# Reading a minibinder's interface with antibiotic biosynthesis monooxygenase

The starting design is a 64-residue minibinder that sits against a helix and a strand of its target, an antibiotic biosynthesis monooxygenase from the Terrabacteria group.

Target: MALGRPARATHDGSRRTDTIADKGRNTVYHIAVSFDVPADRRDEFIAAALEDGRNSAADEPGTLRFELIADADNPNRFYLNEAYADEAAFDVHAKGPHFARFFEIIESFAEGPTWLVKGTRIEDPRA

Starting design: MNIIVKPIAKETGFFDLEVDGVKFQIFYNPKRQRFMTMKDPGTSIEDVKKNIDEILKKIKELLQ

Predicted complex (target, then binder):
Amino acid sequence: MALGRPARATHDGSRRTDTIADKGRNTVYHIAVSFDVPADRRDEFIAAALEDGRNSAADEPGTLRFELIADADNPNRFYLNEAYADEAAFDVHAKGPHFARFFEIIESFAEGPTWLVKGTRIEDPRA
Amino acid sequence: MNIIVKPIAKETGFFDLEVDGVKFQIFYNPKRQRFMTMKDPGTSIEDVKKNIDEILKKIKELLQ
Repeated sequence: MALGRPARATHDGSRRTDTIADKGRNTVYHIAVSFDVPADRRDEFIAAALEDGRNSAADEPGTLRFELIADADNPNRFYLNEAYADEAAFDVHAKGPHFARFFEIIESFAEGPTWLVKGTRIEDPRA
Repeated sequence: MNIIVKPIAKETGFFDLEVDGVKFQIFYNPKRQRFMTMKDPGTSIEDVKKNIDEILKKIKELLQ
């Protein structure tokens, strides 16, 4: 019975010092924020947030997840659920044009963002 | 009011902001001269709004 193979690249660095990196473990950096948006601007907000997610995922390898969520009860409330390869990857996104363009579009009508989560994913070592 | 502004990313106009010990982040669009404030839950942005002229002056000094 063949076991699933780990997808890890086999780096054959028999002696390279820069490849003996017991590199610090990069842990996924998670962001969740909320916005309040007037009802008559919901479509504009949705389009801007989805464009940011789409373009960031395409242009930024460290942007792992960018999800737009409508609140179940409050039609004026939205969430962005974001994951980055590490804090440095979030810094890349925050310095990037898609982050800037998103805020440029929404600044005239949306309120927020409000930080709901800033954190590091806890990995299950038994998963 | 004690106001502290430090750059996070000048390229996108993203700054750490502290007003009387309360921490925010502020995104400033120099082309449109508009801003957006990031805050923690339950935090009011009224003190940011009241002091926005001084905050923006500090930001513009950092951007030059």

Binder F14, F27 and M36 cover the helical patch around target F99 and F103, with binder R32 and R34 beside target E107. Binder K39 forms backbone hydrogen bonds with target P113 and W115, while binder M38 rests against both.

All structures and binding effects here are computed estimates that only experiments could confirm. Each variant alters the binder and is compared with the reference, the best design so far.

## T to V at position 37

What does removing a hydroxyl from strand 4 do?

Prediction: Binding is essentially unchanged. Both side chains only graze target G112 and P113, so the hydroxyl probably contributes little. Binder F27 loses contact with target F99, and the reference stays.

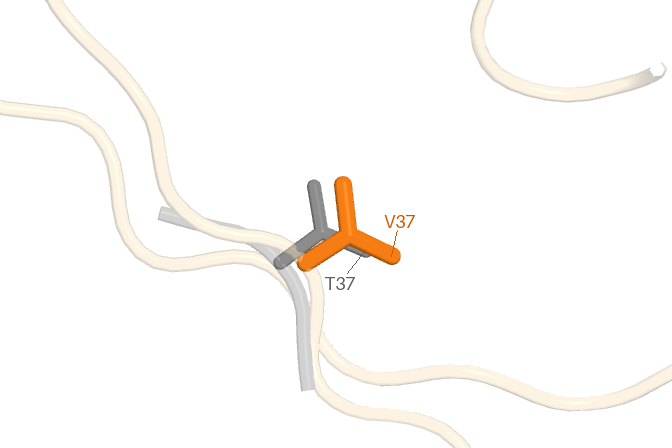
T to V at position 37, with the old side chain gray and the new one orange; target residues, blue in these close-ups, are too distant to appear. The close-ups each come from a single predicted structure, whose polar contacts are dashed; some don't hold up in repeat predictions, and the text doesn't count them.

## N to K at position 29, F to H at 35

How do these changes in strands 3 and 4 fare?

Prediction: The variant is inferior by the score and has no reliable binding pose. Binder N29 only brushes target E104 and E107, and binder F35 has no steady contact, so the interface offers little explanation.

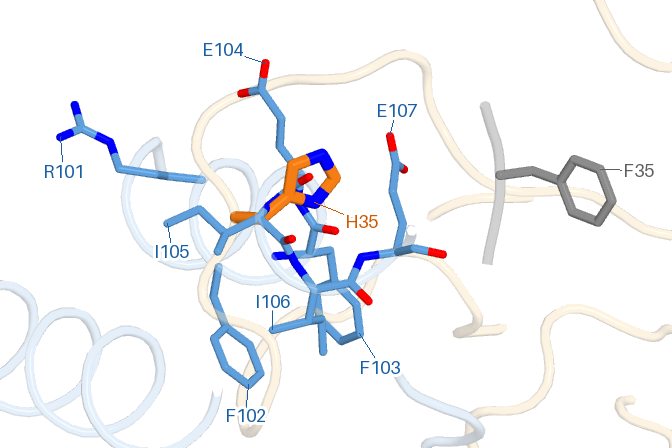
F to H at position 35, overlaid on the reference pose near target F103 and E107.

## F to E at position 27, F to R at 35, T to W at 37, D to T at 40

What follows when strands 3 and 4 exchange charges and rings?

Prediction: These changes destabilize the modelled complex, leaving its pose uncertain. Glutamate seems a poor substitute for the binder ring lying against target F99 and F103, but any of the four could be responsible.

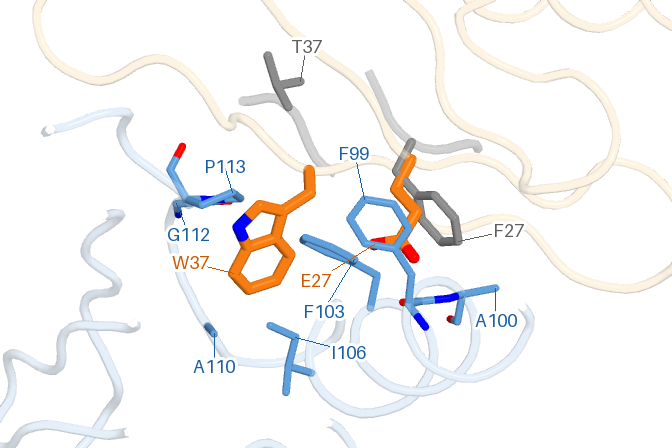
F to E at position 27 and T to W at 37, overlaid on the reference pose near target F99, F103 and P113.

## A to N at position 9, M to I at 36, T to V at 37, P to A at 41

What happens when two strands and a loop change together?

Prediction: Binding stays about the same, so nothing is kept. Binder N9 lets go of target K95, and binder I36 holds target F103 and E107 but not I106 or A110. Binder A41 gains a backbone hydrogen bond to target W115, perhaps offsetting those losses.

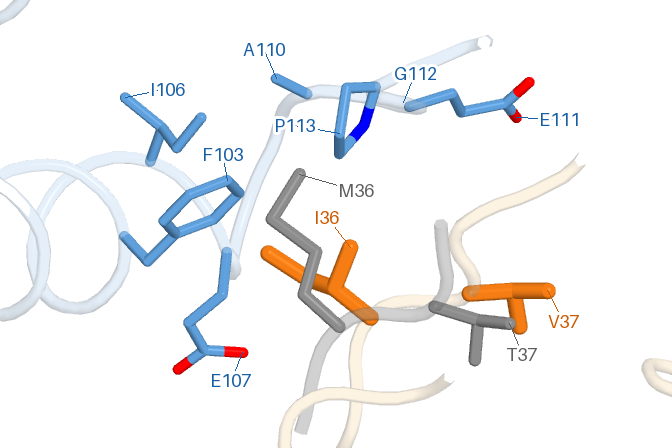
M to I at position 36 and T to V at 37, near target F103, I106 and E107.

## F to E at position 27, R to E at 34

How does the binder respond to glutamates on strands 3 and 4?

Prediction: Binding is reduced, and no dependable pose emerges. One charge replaces a ring against target F99 and F103; the other replaces an arginine beside acidic target E107. Lost packing and repulsion are both plausible causes.

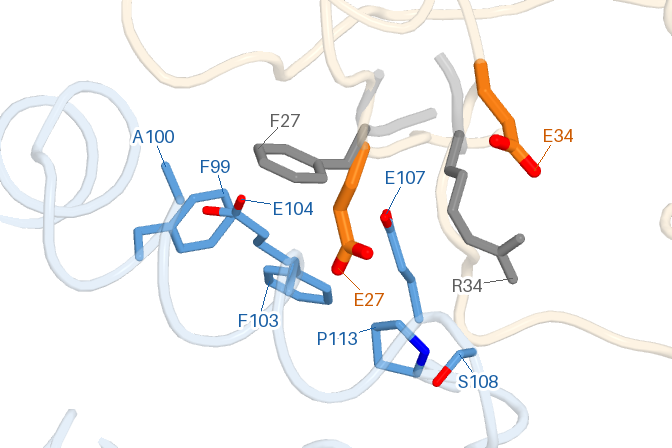
F to E at position 27 and R to E at 34, overlaid on the reference pose near target F103 and E107.

## P to A at position 41, T to V at 43

What do two changes in the loop after strand 4 accomplish?

Prediction: The pair stabilizes the modelled complex and enters the reference. Binder P41 rests on target T114 and W115, whereas alanine, which has the backbone NH that proline lacks, hydrogen-bonds to the W115 backbone. Position 43 makes no steady contact either way. The bond may help, but neither change is tested alone.

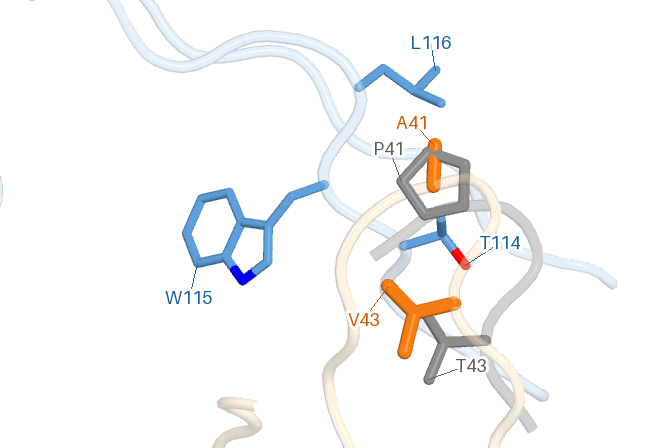
P to A at position 41 and T to V at 43, with target T114, W115 and L116.

## I to T at position 8, F to I at 14, N to F at 29, R to V at 32

What comes of changing three strands and a loop?

Prediction: Binding is reduced, with the pose unresolved. Phenylalanine cannot reproduce the hydrogen bond binder N29 now makes to target E107, and the binder ring against target A94 and F99 is gone. The effects cannot be separated.

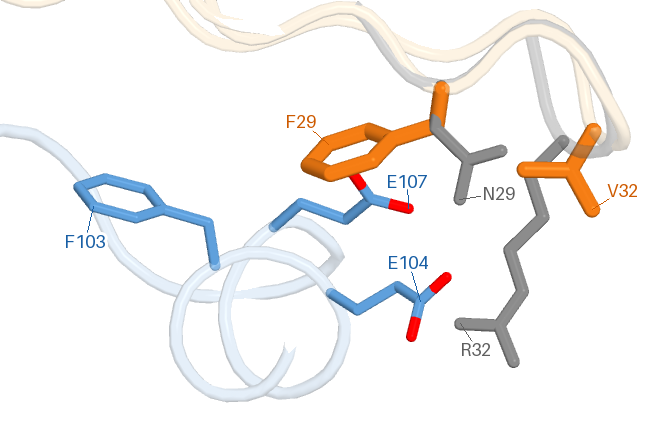
N to F at position 29 and R to V at 32, overlaid on the reference pose near target E104 and E107.

## Q to M at position 25, Q to G at 33, T to V at 37, E to D at 46

How do three strand changes combine with one in the binder's helix?

Prediction: The score is about level, and the reference stands. Binder M25 gives up glutamine's hydrogen bond to target W115, suggesting that bond is dispensable. Meanwhile, binder F14 reaches target F103 and binder F27 reaches target E107.

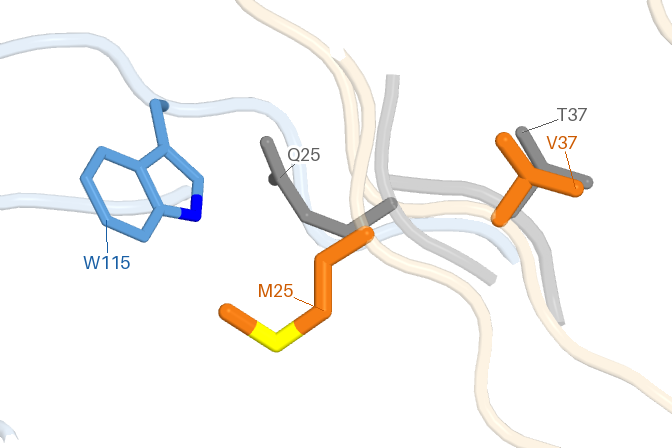
Q to M at position 25 and T to V at 37, with target W115.

## R to Q at position 34

What does a neutral side chain do at this strand 4 site?

Prediction: This change alone greatly destabilizes the modelled complex, and no trustworthy pose remains. Binder R34 lies against target E107 and S108. Its length and positive charge probably suit that acidic neighborhood better than glutamine does.

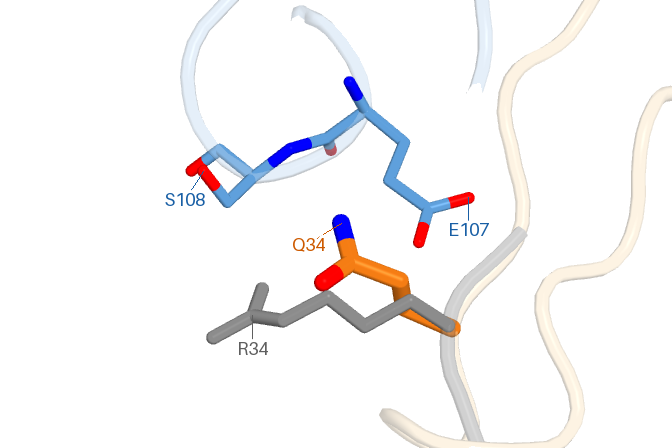
R to Q at position 34, overlaid on the reference pose beside target E107 and S108.

## P to K at position 30

What about lysine in the loop between strands 3 and 4?

Prediction: Binding is greatly improved, making this the reference. Neither residue steadily touches the target, yet binder F14 gains target A100 and F103, and binder F27 gains target E107. The effect seems indirect, perhaps through loop shape or added positive charge.

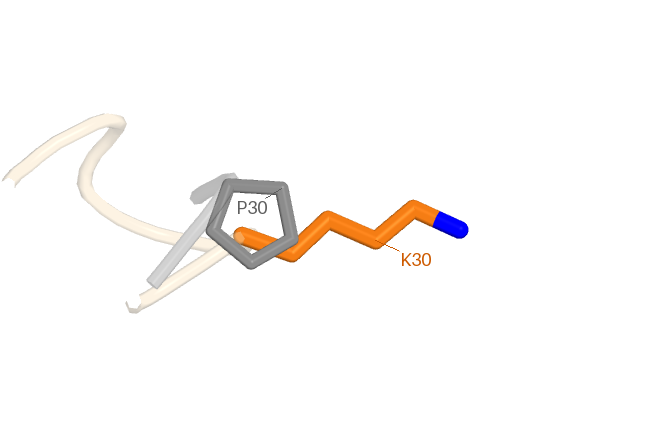
P to K at position 30, with no target residue near enough to show.

## I to L at position 8, M to V at 36, T to V at 37, M to F at 38

How does a different set of nonpolar strand residues perform?

Prediction: It is far inferior by the score. Binder M36 spans target F103, I106, E107 and A110 through G112, but the shorter valine keeps only F103 and E107. Binder F38 adds target F99 and W115, while binder F14 loses target A100 and F103. The bulkier ring may unsettle neighboring packing.

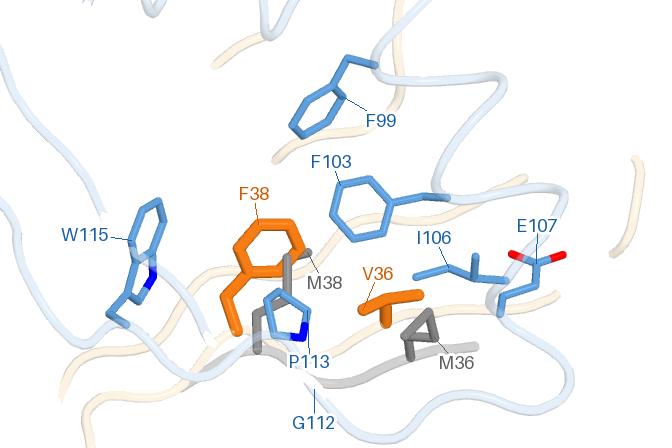
M to V at position 36 and M to F at 38, near target F99, F103 and W115.

## F to N at position 14

What does a small amide do on strand 2?

Prediction: Binding is sharply reduced, without a credible pose. Binder F14 covers target F99, A100 and F103, a nonpolar patch that asparagine is probably too small and polar to bury.

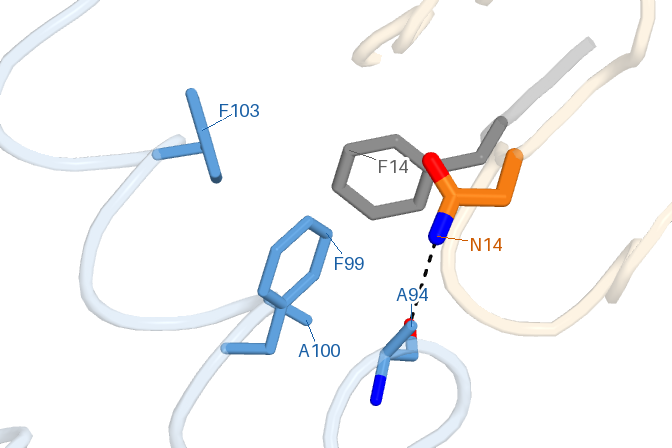
F to N at position 14, near target F99, A100 and F103.

## F to Y at position 14, N to H at 29, F to P at 35, M to Q at 36

How do these changes across three strands play out?

Prediction: The variant is strongly destabilizing in the model, and its placement is doubtful. Binder Y14 and Q36 add polarity where the reference contacts target F103, and proline can disrupt a strand. No single change can be blamed.

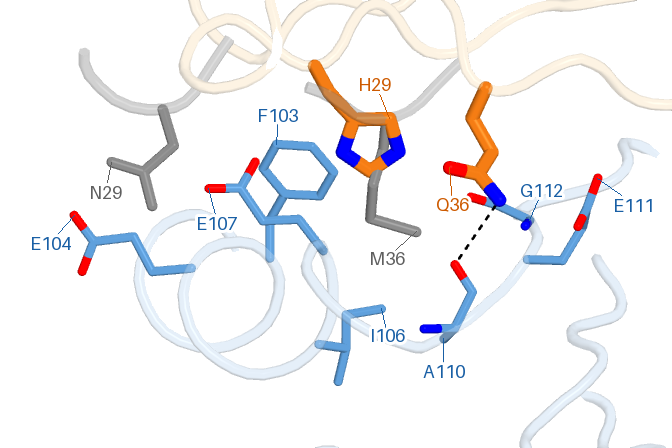
M to Q at position 36 and N to H at 29, near target F103 and E107.

## A to M at position 9, F to K at 14, F to I at 27, M to R at 38

What results from one change in each strand?

Prediction: The variant is much inferior by the score, and its pose is unreliable. Binder F14, F27 and M38 all touch target F103. Two become charged, which would likely be costly against that ring.

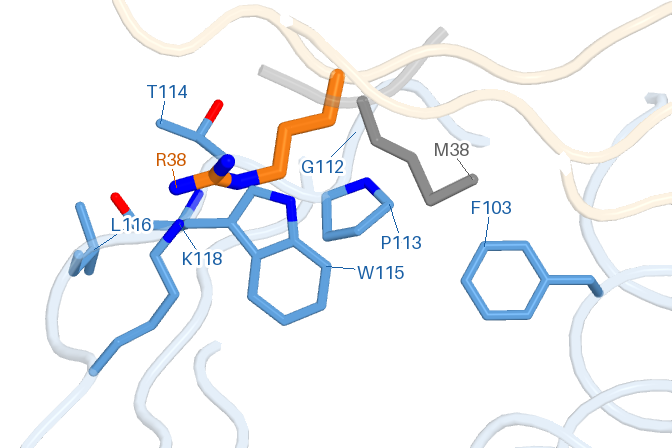
M to R at position 38, overlaid on the reference pose near target F103, P113 and W115.

## M to P at position 1, A to E at 9, T to V at 37, I to E at 52

What do changes scattered from the N-terminus to the helix produce?

Prediction: Binding is improved, and all four carry forward. Positions 1 and 52 make no steady contact, binder E9 only skims target K95, and binder V37 remains peripheral. Binder R32 gains target S108, while binder R34 loses its salt bridge to target E107. These contacts do not explain the gain.

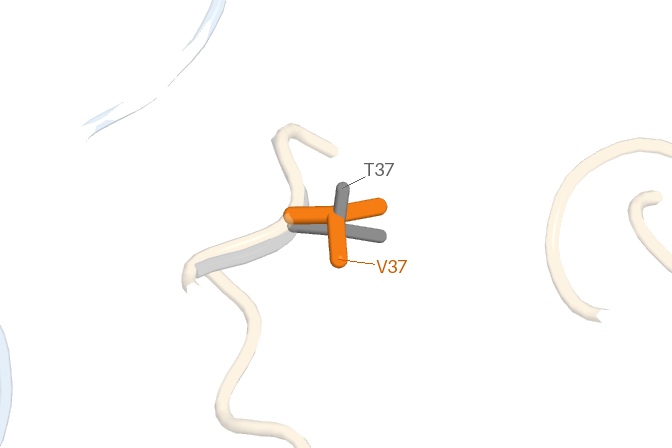
T to V at position 37, with no target residue close enough to draw.

## F to M at position 35, M to F at 36

What if these strand 4 neighbors trade places?

Prediction: The swap markedly destabilizes the modelled complex, leaving no convincing pose. Flexible binder M36 fits among target F35, F103 and I106, where a rigid ring may not. Losing the binder's own F35 could also affect its fold.

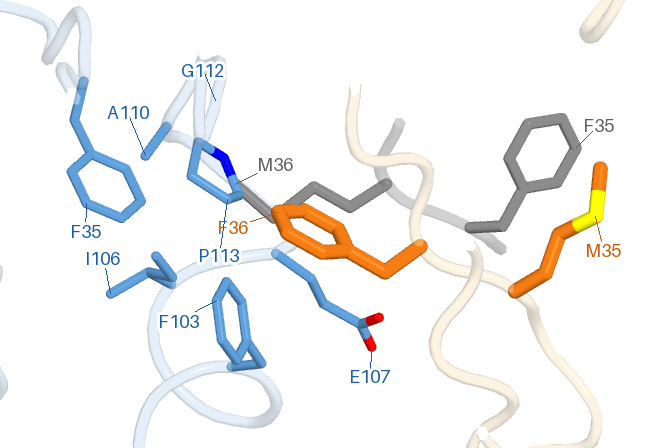
M to F at position 36 and F to M at 35, near target F35, F103 and I106.

## R to Q at position 32, A to T at 41

What effect do these two loop changes have?

Prediction: Binding is greatly reduced, and the pose is uncertain. Glutamine cannot form binder R32's salt bridge with target E107, and branched threonine might disturb binder A41's backbone bond to target W115. Either could contribute.

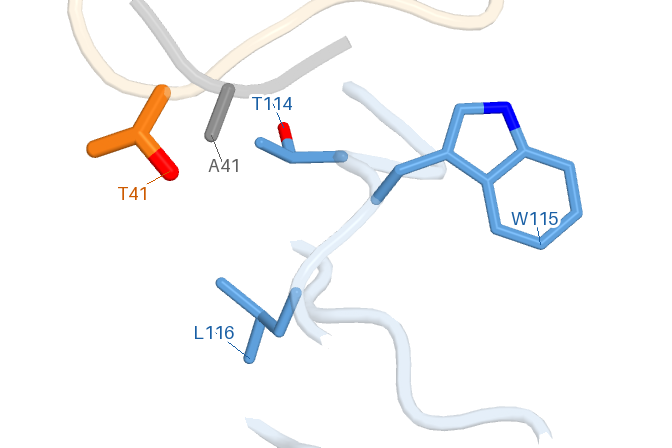
A to T at position 41, near target T114, W115 and L116.

## What the target wants

The best design, far superior to the start by the score, carries P1, E9, K30, V37, A41, V43 and E52.

Final design: PNIIVKPIEKETGFFDLEVDGVKFQIFYNKKRQRFMVMKDAGVSIEDVKKNEDEILKKIKELLQ

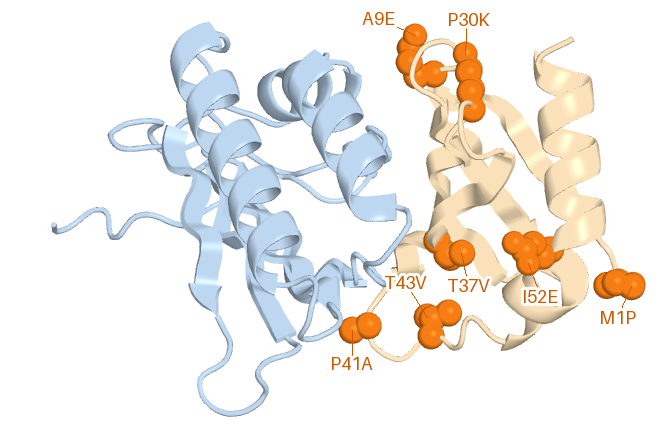
The final complex, with the target pale blue, the binder pale orange and side chains that differ from the start as orange spheres.

The predictions favor nonpolar cover around target F103: phenylalanines at binder positions 14 and 27, and flexible methionines at 36 and 38. Target E107 is met by binder N29's hydrogen bond and R32's salt bridge. Along the target strand, binder K39 bonds backbone to backbone with target P113 and W115, binder A41 does so with W115, and binder D40 pairs with target K118.

Single changes give the clearest guidance: keep binder F14 and R34, even though R34 is not a steady final contact, and prefer lysine to proline at 30. Position 37 accepts threonine or valine. With less certainty, the predictions argue against polar or charged side chains facing target F103, a ring at binder position 36, and removing positive charge near target E107.